# Replacements in a helical minibinder against a family IA HAD hydrolase

A valine on one helix of the target, flanked by lysine, tyrosine and glutamate side chains, offered a small nonpolar patch in a highly charged site. The target was a family IA HAD hydrolase from Eubacteriales, possibly one domain of the full protein, and the binder was a 65-residue design with two helices. All structures and binding outcomes here were computed by a structure prediction model, not measured.

Target sequence: MVKAFFFDLDDTLYDYTTADILAKEAVREYCLQNLSISGAVYDRQLAKAYVVAEERIGRECAAVHNRLIRYQCMLEMLKKPLFPHAYKMYRLYWDTLMKQMTLEEGVSLVMKQLKEQGVYVGICTNMTAEIQYQKIEKLGITRWIDGVVTSEEAGVEKPDYRIFSLCREKAEVLPEDCVFIGDSLRHDIEGAKQAGMQVIWYHKAELSEEEQQKAAQENIPVMRQFSQCIELLQPYVQRGRGQKRCLED

Starting binder: SDEEEEELEELLEELWERLAELRAALAEIERNGGDGENAEEREALIDEIDDQMVKIAAIRQKLYK

Computed backbone of the complex, before any changes:
């Protein structure tokens, strides 16, 4: 019996990849116009800034996602002023990204149906809490969400079992009563399976031959659209007349 | 692709270890007066550190976008 569903956020509930490309391009354009640097210099120094930031912060720490620190590192290496640029770049990135966010089709219906069945609905995500709360509110799904776990809160990131354990503990359920839905085979699917949860792999594009073989070998259900989620849910979700009648039996 | 991802992650870890070694070597030279007779070695280490960081960034982009 499924008692809890956990969703990854980025590239699962909305198209993070497309929004990220546009946000990165906006910051790049800002820097080319305001820092007197070439695109080649920008690209090389930003790539190095990612490494420097991870080196200082730690590669397994949620703070590594803090773009303000990455932009600070880049400006320092370029010997360009931190003010006003670091914070302007940080806000430009997130404002541009969030302007592009659109909830994946069918998510609201799936979450509503889970809530009607008395299932706990949670978010589990590798990022800082403030940013992910802003995303969740912007996407208009707050009425469905019973809990949120970020890697910042957990002190570890997916696929570490401890972040999945925190999700389950908040929902007060056993791992086998949980389903995890995410787009990342390594971070979401393999991580949740190793934590003892059931999984659904969200993959919009057609799977490569290697991906198909992997999913088949490990009996991983693949969902390409949230409209398919109802069919995939039938073996997991306890059906009842009305909201919670079957839970009382 | 799982085998490819595991190979890239192993390579990435090796590159991180190498970066740490290079930074330690540079710190040692700078502690011993790296501006003098060790200037060529210091500059070579700085260049190697730069190249190492670019290698790390490239592998990360393949793994994590």
């Amino acid at each position: 019996m499924v008692k809890a569903f956990f969703f990854d956020l980025d590239d699962t509930l909305y198209d993070y990849t497309t929004a990220d490309i546009l946000a990165k391009e906006a910051v790049r354009e800002y820097c080319l116009q305001n820092l007197s640097i070439s695109g080649a210099v920008y690209d090389r120094q930003l790539a190095k800034a990612y490494v420097v930031a991870e080196e200082r912060i730690g590669r397994e720490c949620a703070a590594v996602h803090n773009r303000l620190i990455r932009y600070q590192c880049m400006l320092e290496m370029l010997k360009k002023p931190l003010f006003p640029h670091a914070y302007k770049m940080y806000r430009l990135y997130w404002d541009t990204l969030m302007k592009q966010m659109t909830l994946e089709e069918g998510v609201s219906l799936v979450m509503k149906q889970l809530k009607e069945q008395g299932v706990y609905v949670g978010i589990c995500t590798n990022m800082t809490a403030e940013i992910q709360y802003q995303k969740i509110e912007k996407l208009g799904i707050t009425r469905w969400i019973d809990g949120v776990v970020t890697s910042e809160e957990a002190g570890v990131e997916k696929p570490d079992y401890r972040i999945f354990s925190l999700c389950r503990e908040k929902a007060e359920v056993l791992p086998e009563d949980c389903v995890f839905i995410g787009d990342s085979l390594r971070h979401d699917i393999e991580g949740a399976k190793q934590a003892g949860m059931q999984v659904i792999w969200y993959h919009k594009a057609e799977l490569s031959e290697e991906e198909q073989q992997k999913a088949a070998q490990e009996n991983i259900p693949v969902m390409r659209q949230f409209s398919q989620c109802i069919e995939l849910l039938q073996p997991y979700v306890q059906r009842g007349r009305g909201q919670k009648r079957c839970l009382e039996d | 692709s799982d085998e490819e991802e595991e190979e890239l992650e192993e390579l990435l870890e090796e590159l991180w270890e190498r970066l740490a070694e290079l930074r330690a070597a540079l710190a040692e030279i700078e502690r011993n007066g790296g501006d003098g007779e060790n200037a060529e070695e210091r500059e070579a280490l700085i260049d190697e550190i730069d190249d190492q960081m670019v290698k790390i960034a490239a592998i990360r982009q393949k793994l994590y976008k």

Each mutant was built on the running best, initially the starting binder, and compared with it. Replacements always refer to the binder.

## E3V + L19K + A57R

In the binder's first helix, E3 had no consistent partner and L19 lay against target E55. A57, in the second helix, rested on target A47.

The mutant was inferior by the score and was dropped. V3 found no partner either, and K19 formed a salt bridge with target E55. R57 reached target Y50 but brought its positive charge near target K24. That repulsion may have contributed, although the three effects could not be separated.

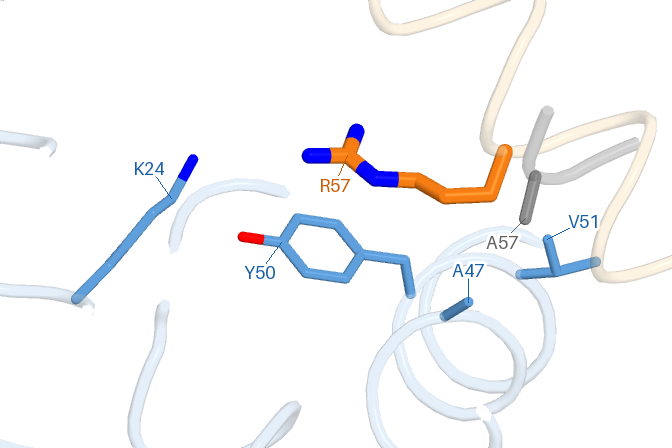
A57R beside target K24, A47, Y50 and V51, with the old side chain gray, the new one orange and target residues blue. In every panel, a dashed line is a polar contact in that particular model; some don't hold up in repeat predictions, and the text doesn't count them.

## W16D + M53D

Binder W16, in the first helix, covered target V51, E54, E55 and R59. Across from it in the second helix, M53 lay against target K48 and V51.

Predicted binding was far weaker, and the model could not place the mutant reliably. Two small carboxylates probably made a poor cover for the valine, especially with the target's glutamates nearby.

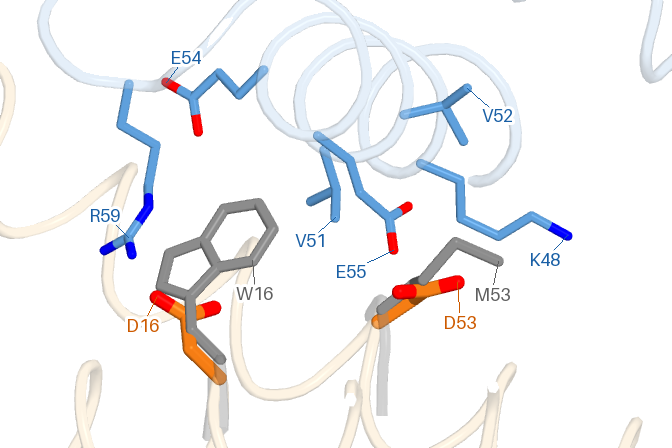
W16D + M53D laid onto the earlier pose, with target K48, V51, V52, E54, E55 and R59.

## D2N + W16D + D50N

Near the binder's N-terminus, D2 paired with target K214 but sat close to the like-charged E190. Binder D50, in the second helix, formed salt bridges with target R44 and K48, while W16 covered the V51 patch.

This mutant was expected to be a much weaker binder, again without a trustworthy pose. Asparagine cannot form salt bridges, but W16D, shared with the previous mutant, was the common suspect. The starting binder remained the running best.

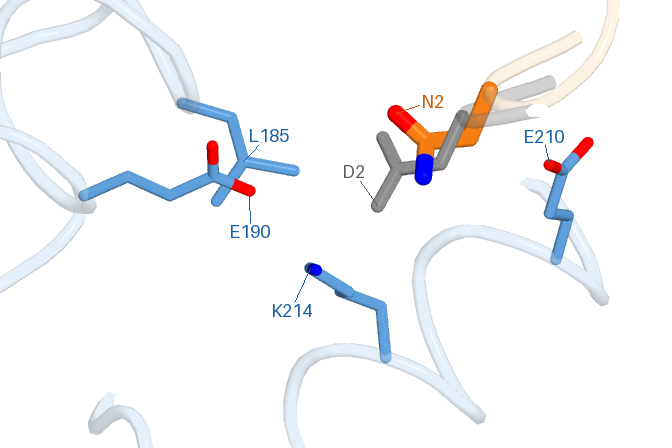
D2N laid onto the earlier pose, with target L185, E190, E210 and K214.

## E9Y + A57Y

Binder E9, in the first helix, lay along target R186 and formed a salt bridge with it. A57 touched only target A47.

The mutant was superior by the score and became the running best. Y9 kept the contact with R186 without the salt bridge. Y57 spanned target A47 and Y50, and binder R60 also settled against that target tyrosine. Aromatic rings suit both the flat end of an arginine and another ring, so either replacement could have supplied the gain.

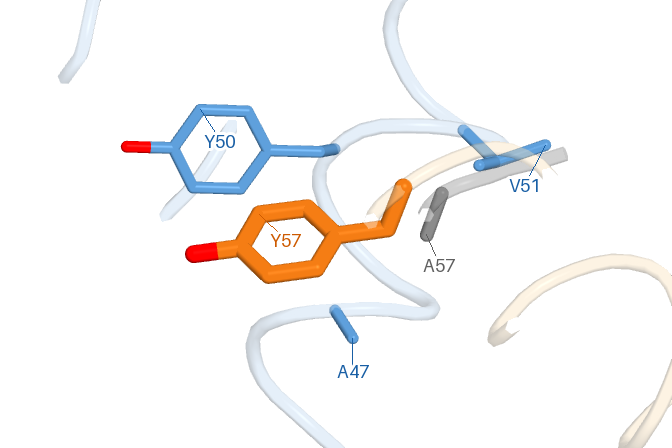
A57Y with target A47, Y50 and V51.

## Y9R + Y57S

Binder Y9 rested on target R186, and Y57 on target A47 and Y50.

Predicted binding weakened, so both tyrosines stayed. R9 still touched R186, but now set one positive charge against another. S57 made a hydrogen bond to the backbone of target A47 and no longer reached target Y50. Repulsion and lost packing were both plausible costs.

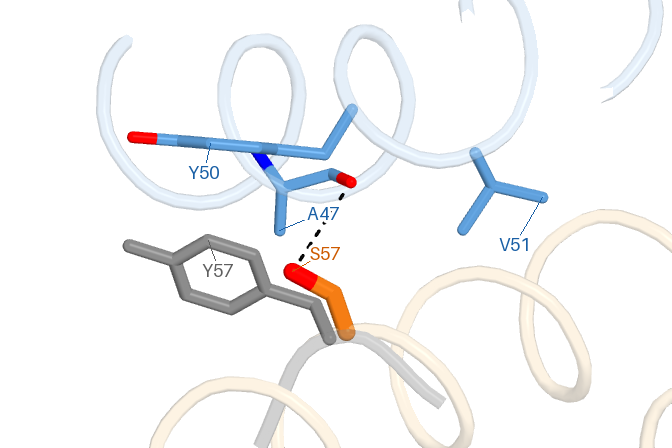
Y57S with target A47, Y50 and V51.

## Y57A + K65P

Binder Y57 covered target A47 and Y50. K65, in the C-terminal loop, formed salt bridges with target D8 and D183, hydrogen-bonded to the backbone of target D10 and lay against target Y16.

The result was inferior by the score and was set aside. A57 retained only the A47 contact, and P65 merely grazed target D20 and K24. Proline has neither the reach nor the charge to engage the aspartate cluster, though the missing ring at position 57 may have mattered too.

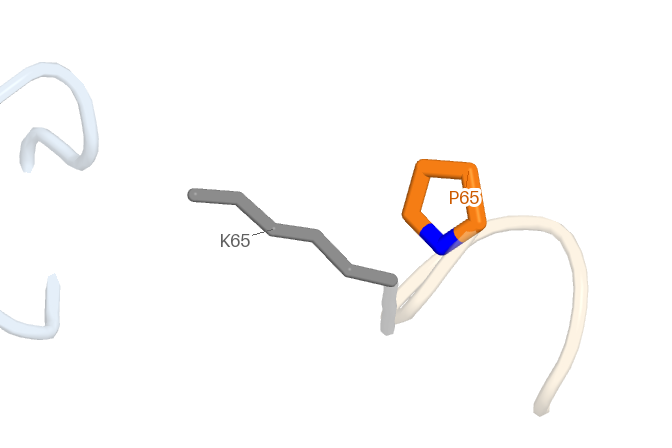
K65P, with the old binder laid onto the new pose and no target residue close enough to draw.

## Y9W + W16D + Y57L

These replacements changed the binder's aromatic contacts with target R186 (Y9), the V51 patch (W16), and A47 and Y50 (Y57).

Predicted binding fell sharply, and no dependable pose emerged. All three mutants carrying W16D had now behaved this way, which implicated the aspartate and left W9 and L57 without a fair test.

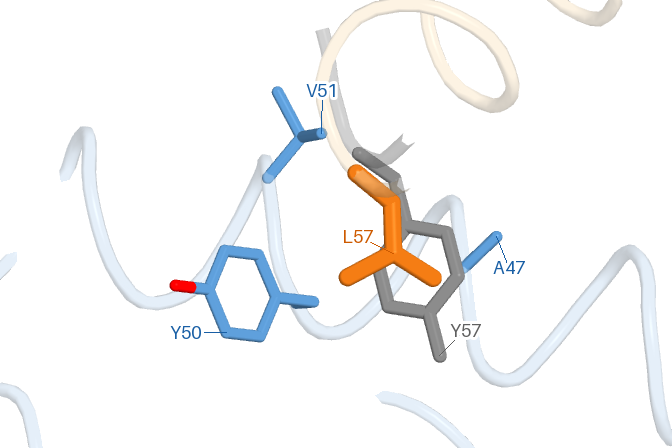
Y57L with target A47, Y50 and V51.

## S1G + D2L + L19F

Binder S1 only brushed target E210, and D2 sat between target K214 and E190. In the running best, L19 made only slight contact with target V51 and E55.

The mutant was expected to be a stronger binder and became the running best. G1 remained marginal. L2 nestled against target L185, E210, E211 and K214, with a backbone hydrogen bond to E210, while F19 lay on target V51 and E55. Leucine probably suited the carbon-rich parts of its neighbors and removed the repulsion from E190. The larger F19 may also have filled space beside the valine.

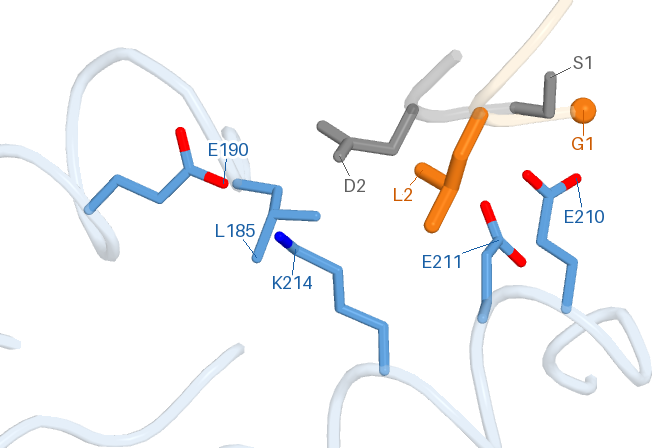
D2L + S1G with target L185, E190, E210, E211 and K214.

## E3K + M53R + K65Y

Binder E3 now hydrogen-bonded through its backbone to target E210, and M53 lay on target K48 and V51. K65 paired with target D183 and touched target D10, D11 and Y16.

This combination was inferior by the score and was not kept. K3 preserved the backbone bond, and R53 added contact with target V52 and a salt bridge with E55. Y65 left the aspartates for hydrogen bonds with target H187 and Y50. Binder W16 and R60 lost packing on target E54, and F19 on V51, so the new polar contacts may have come at the expense of the central fit.

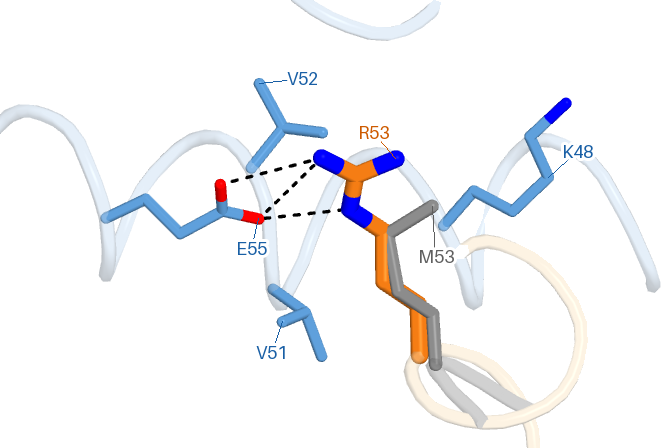
M53R with target K48, V51, V52 and E55.

## G1N + R60Y + K65L

Binder G1 grazed target E210, and K65 occupied the aspartate cluster. R60, late in the second helix, lay on target Y50 and formed a salt bridge with E54, despite the nearby positive charge of target R70.

Predicted binding was weaker, and the running best stood. N1 stayed peripheral, Y60 kept the packing but traded the salt bridge for a hydrogen bond, and L65 had no lasting contact. Removing positive charges that faced target carboxylates was the likely cost.

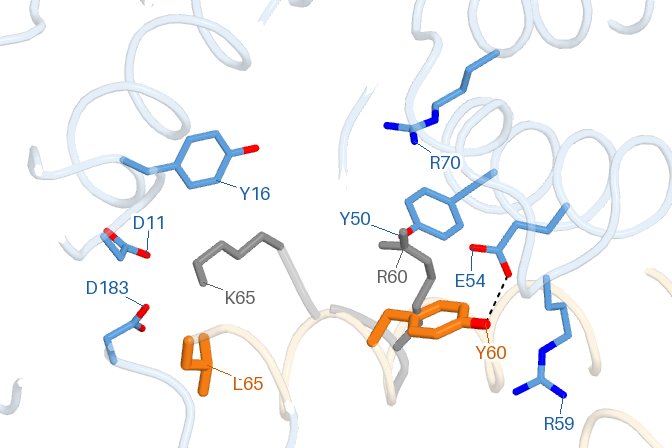
R60Y + K65L with target D11, Y16, Y50, E54, R59, R70 and D183.

## E3K + R60K

Binder E3 met target E210 through its backbone, while R60 spanned target Y50 and E54.

The mutant was expected to bind more weakly and was discarded. K3 kept the backbone bond. K60 kept the E54 salt bridge but lost target Y50, and binder K65 lost its packing on target D10, D11 and Y16. Charge alone seemed insufficient at position 60, where arginine's flat guanidinium group may fit the tyrosine better.

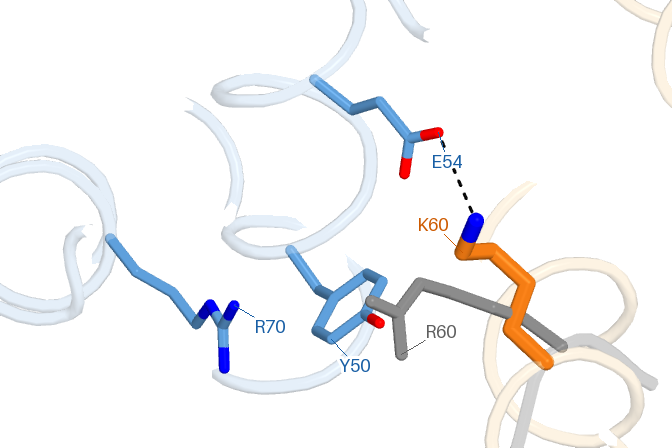
R60K with target Y50, E54 and R70.

## E6Q + Y57R

Binder E6, in the first helix, formed a salt bridge with target R186. Y57 lay over target A47 and Y50.

By the score, this mutant was far inferior. Q6 hardly touched R186. R57 kept the packing and hydrogen-bonded to target Y50, but again approached target K24, and binder R60 came off the tyrosine. A lost ion pair and an added repulsion could both have contributed.

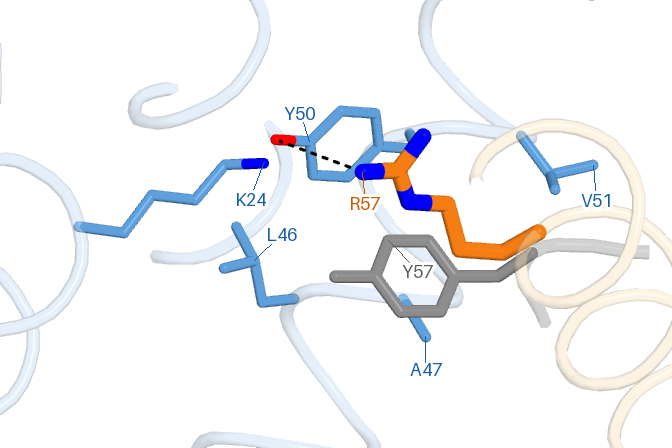
Y57R with target K24, L46, A47, Y50 and V51.

## G1S + E3K + W16Y

Binder G1 and E3 sat by target E210, and W16 covered target V51, E54 and R59.

Predicted binding was essentially unchanged, and the running best was retained. S1 and K3 behaved like the residues they replaced. Binder Y16 gave up target V51, but stayed on E54 and R59 and hydrogen-bonded to E54. Set against the aspartate mutants, this suggested that position 16 could accept another aromatic ring.

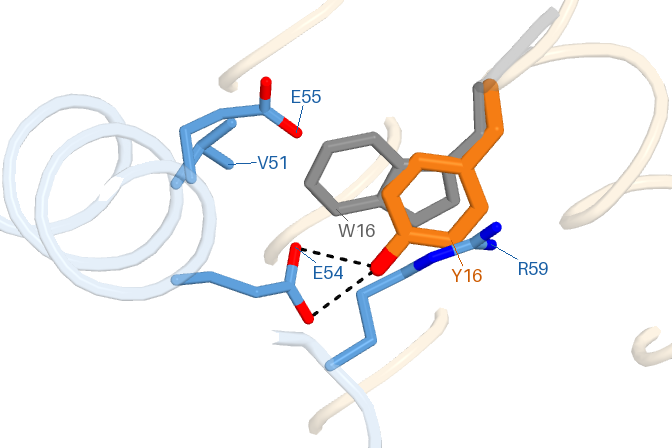
W16Y with target V51, E54, E55 and R59.

## E3K + M53R

Binder E3 made its backbone bond to target E210, and M53 rested on target K48 and V51.

The pair was inferior by the score and was not carried forward. K3 kept its bond, and R53 again reached target V52 and E55. Binder F19 again lost target V51, and E6 lost its salt bridge with R186. Because E3K had appeared in a neutral mutant, M53R was the likelier cause, perhaps by crowding F19 off the valine.

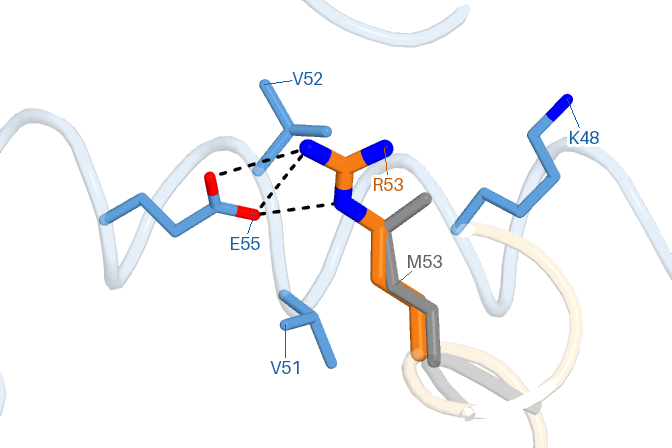
M53R with target K48, V51, V52 and E55.

## D50E + R60K + K65I

Binder D50 paired with target K48, R60 spanned target Y50 and E54, and K65 reached target D183 and its neighbors.

Weaker binding was predicted, leaving the running best in place. E50 preserved the K48 salt bridge. K60 kept its salt bridge without the packing, and I65 only skimmed target H187. The losses at positions 60 and 65 echoed earlier mutants and were the more probable explanation.

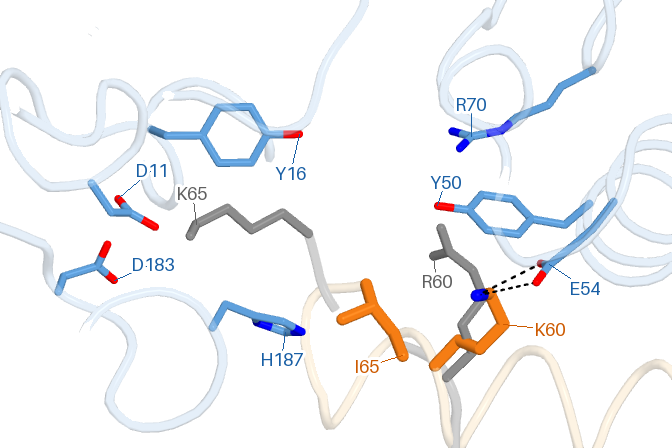
K65I + R60K with target D11, Y16, Y50, E54, R70, D183 and H187.

## The overall best design

The best design carried S1G + D2L + E9Y + L19F + A57Y. It was far superior to the starting binder by the score, and its interface was predicted with confidence.

Final binder: GLEEEEELYELLEELWERFAELRAALAEIERNGGDGENAEEREALIDEIDDQMVKIYAIRQKLYK

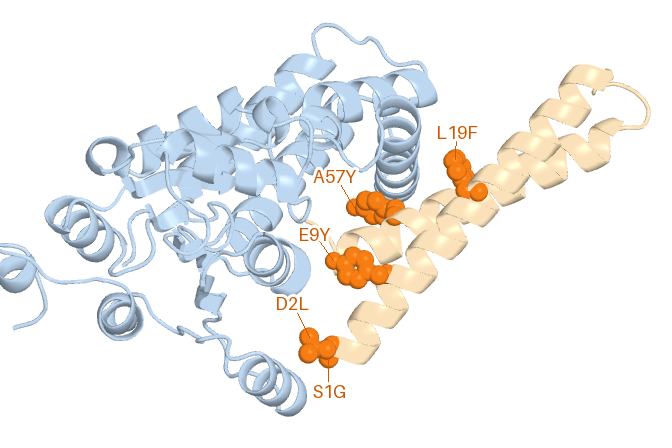
The whole final complex, with the target pale blue, the binder pale orange and side chains that differ from the start as orange spheres.

## What the predictions favor for this target

Every mutant combined several replacements, so preferences at single positions remain inferences. At the center, the predictions favored an aromatic residue at binder position 16, with F19, M53 and I56 covering target V51, and Y57 spanning target A47 and Y50. Toward the N-terminus, they favored leucine at position 2 against target L185 and tyrosine at position 9 against target R186.

Around this packing, the favored design matched the target's charges. Binder E6, E13, D50 and D51 paired with target R186, R59, K48 and R44, respectively, and binder R23 with target E55. Arginine was preferred at position 60, between target Y50 and E54, and lysine at position 65, among the target's aspartates. Positions 1 and 3 appeared more tolerant.

The predictions argued most clearly against aspartate at position 16. They also disfavored arginine at positions 9, 53 and 57, small side chains at 57, lysine or tyrosine at 60, and uncharged residues at 6 and 65. Several mutants gained a salt bridge or hydrogen bond and still ranked lower, so such a bond is best added where it preserves the neighboring packing and avoids like charges.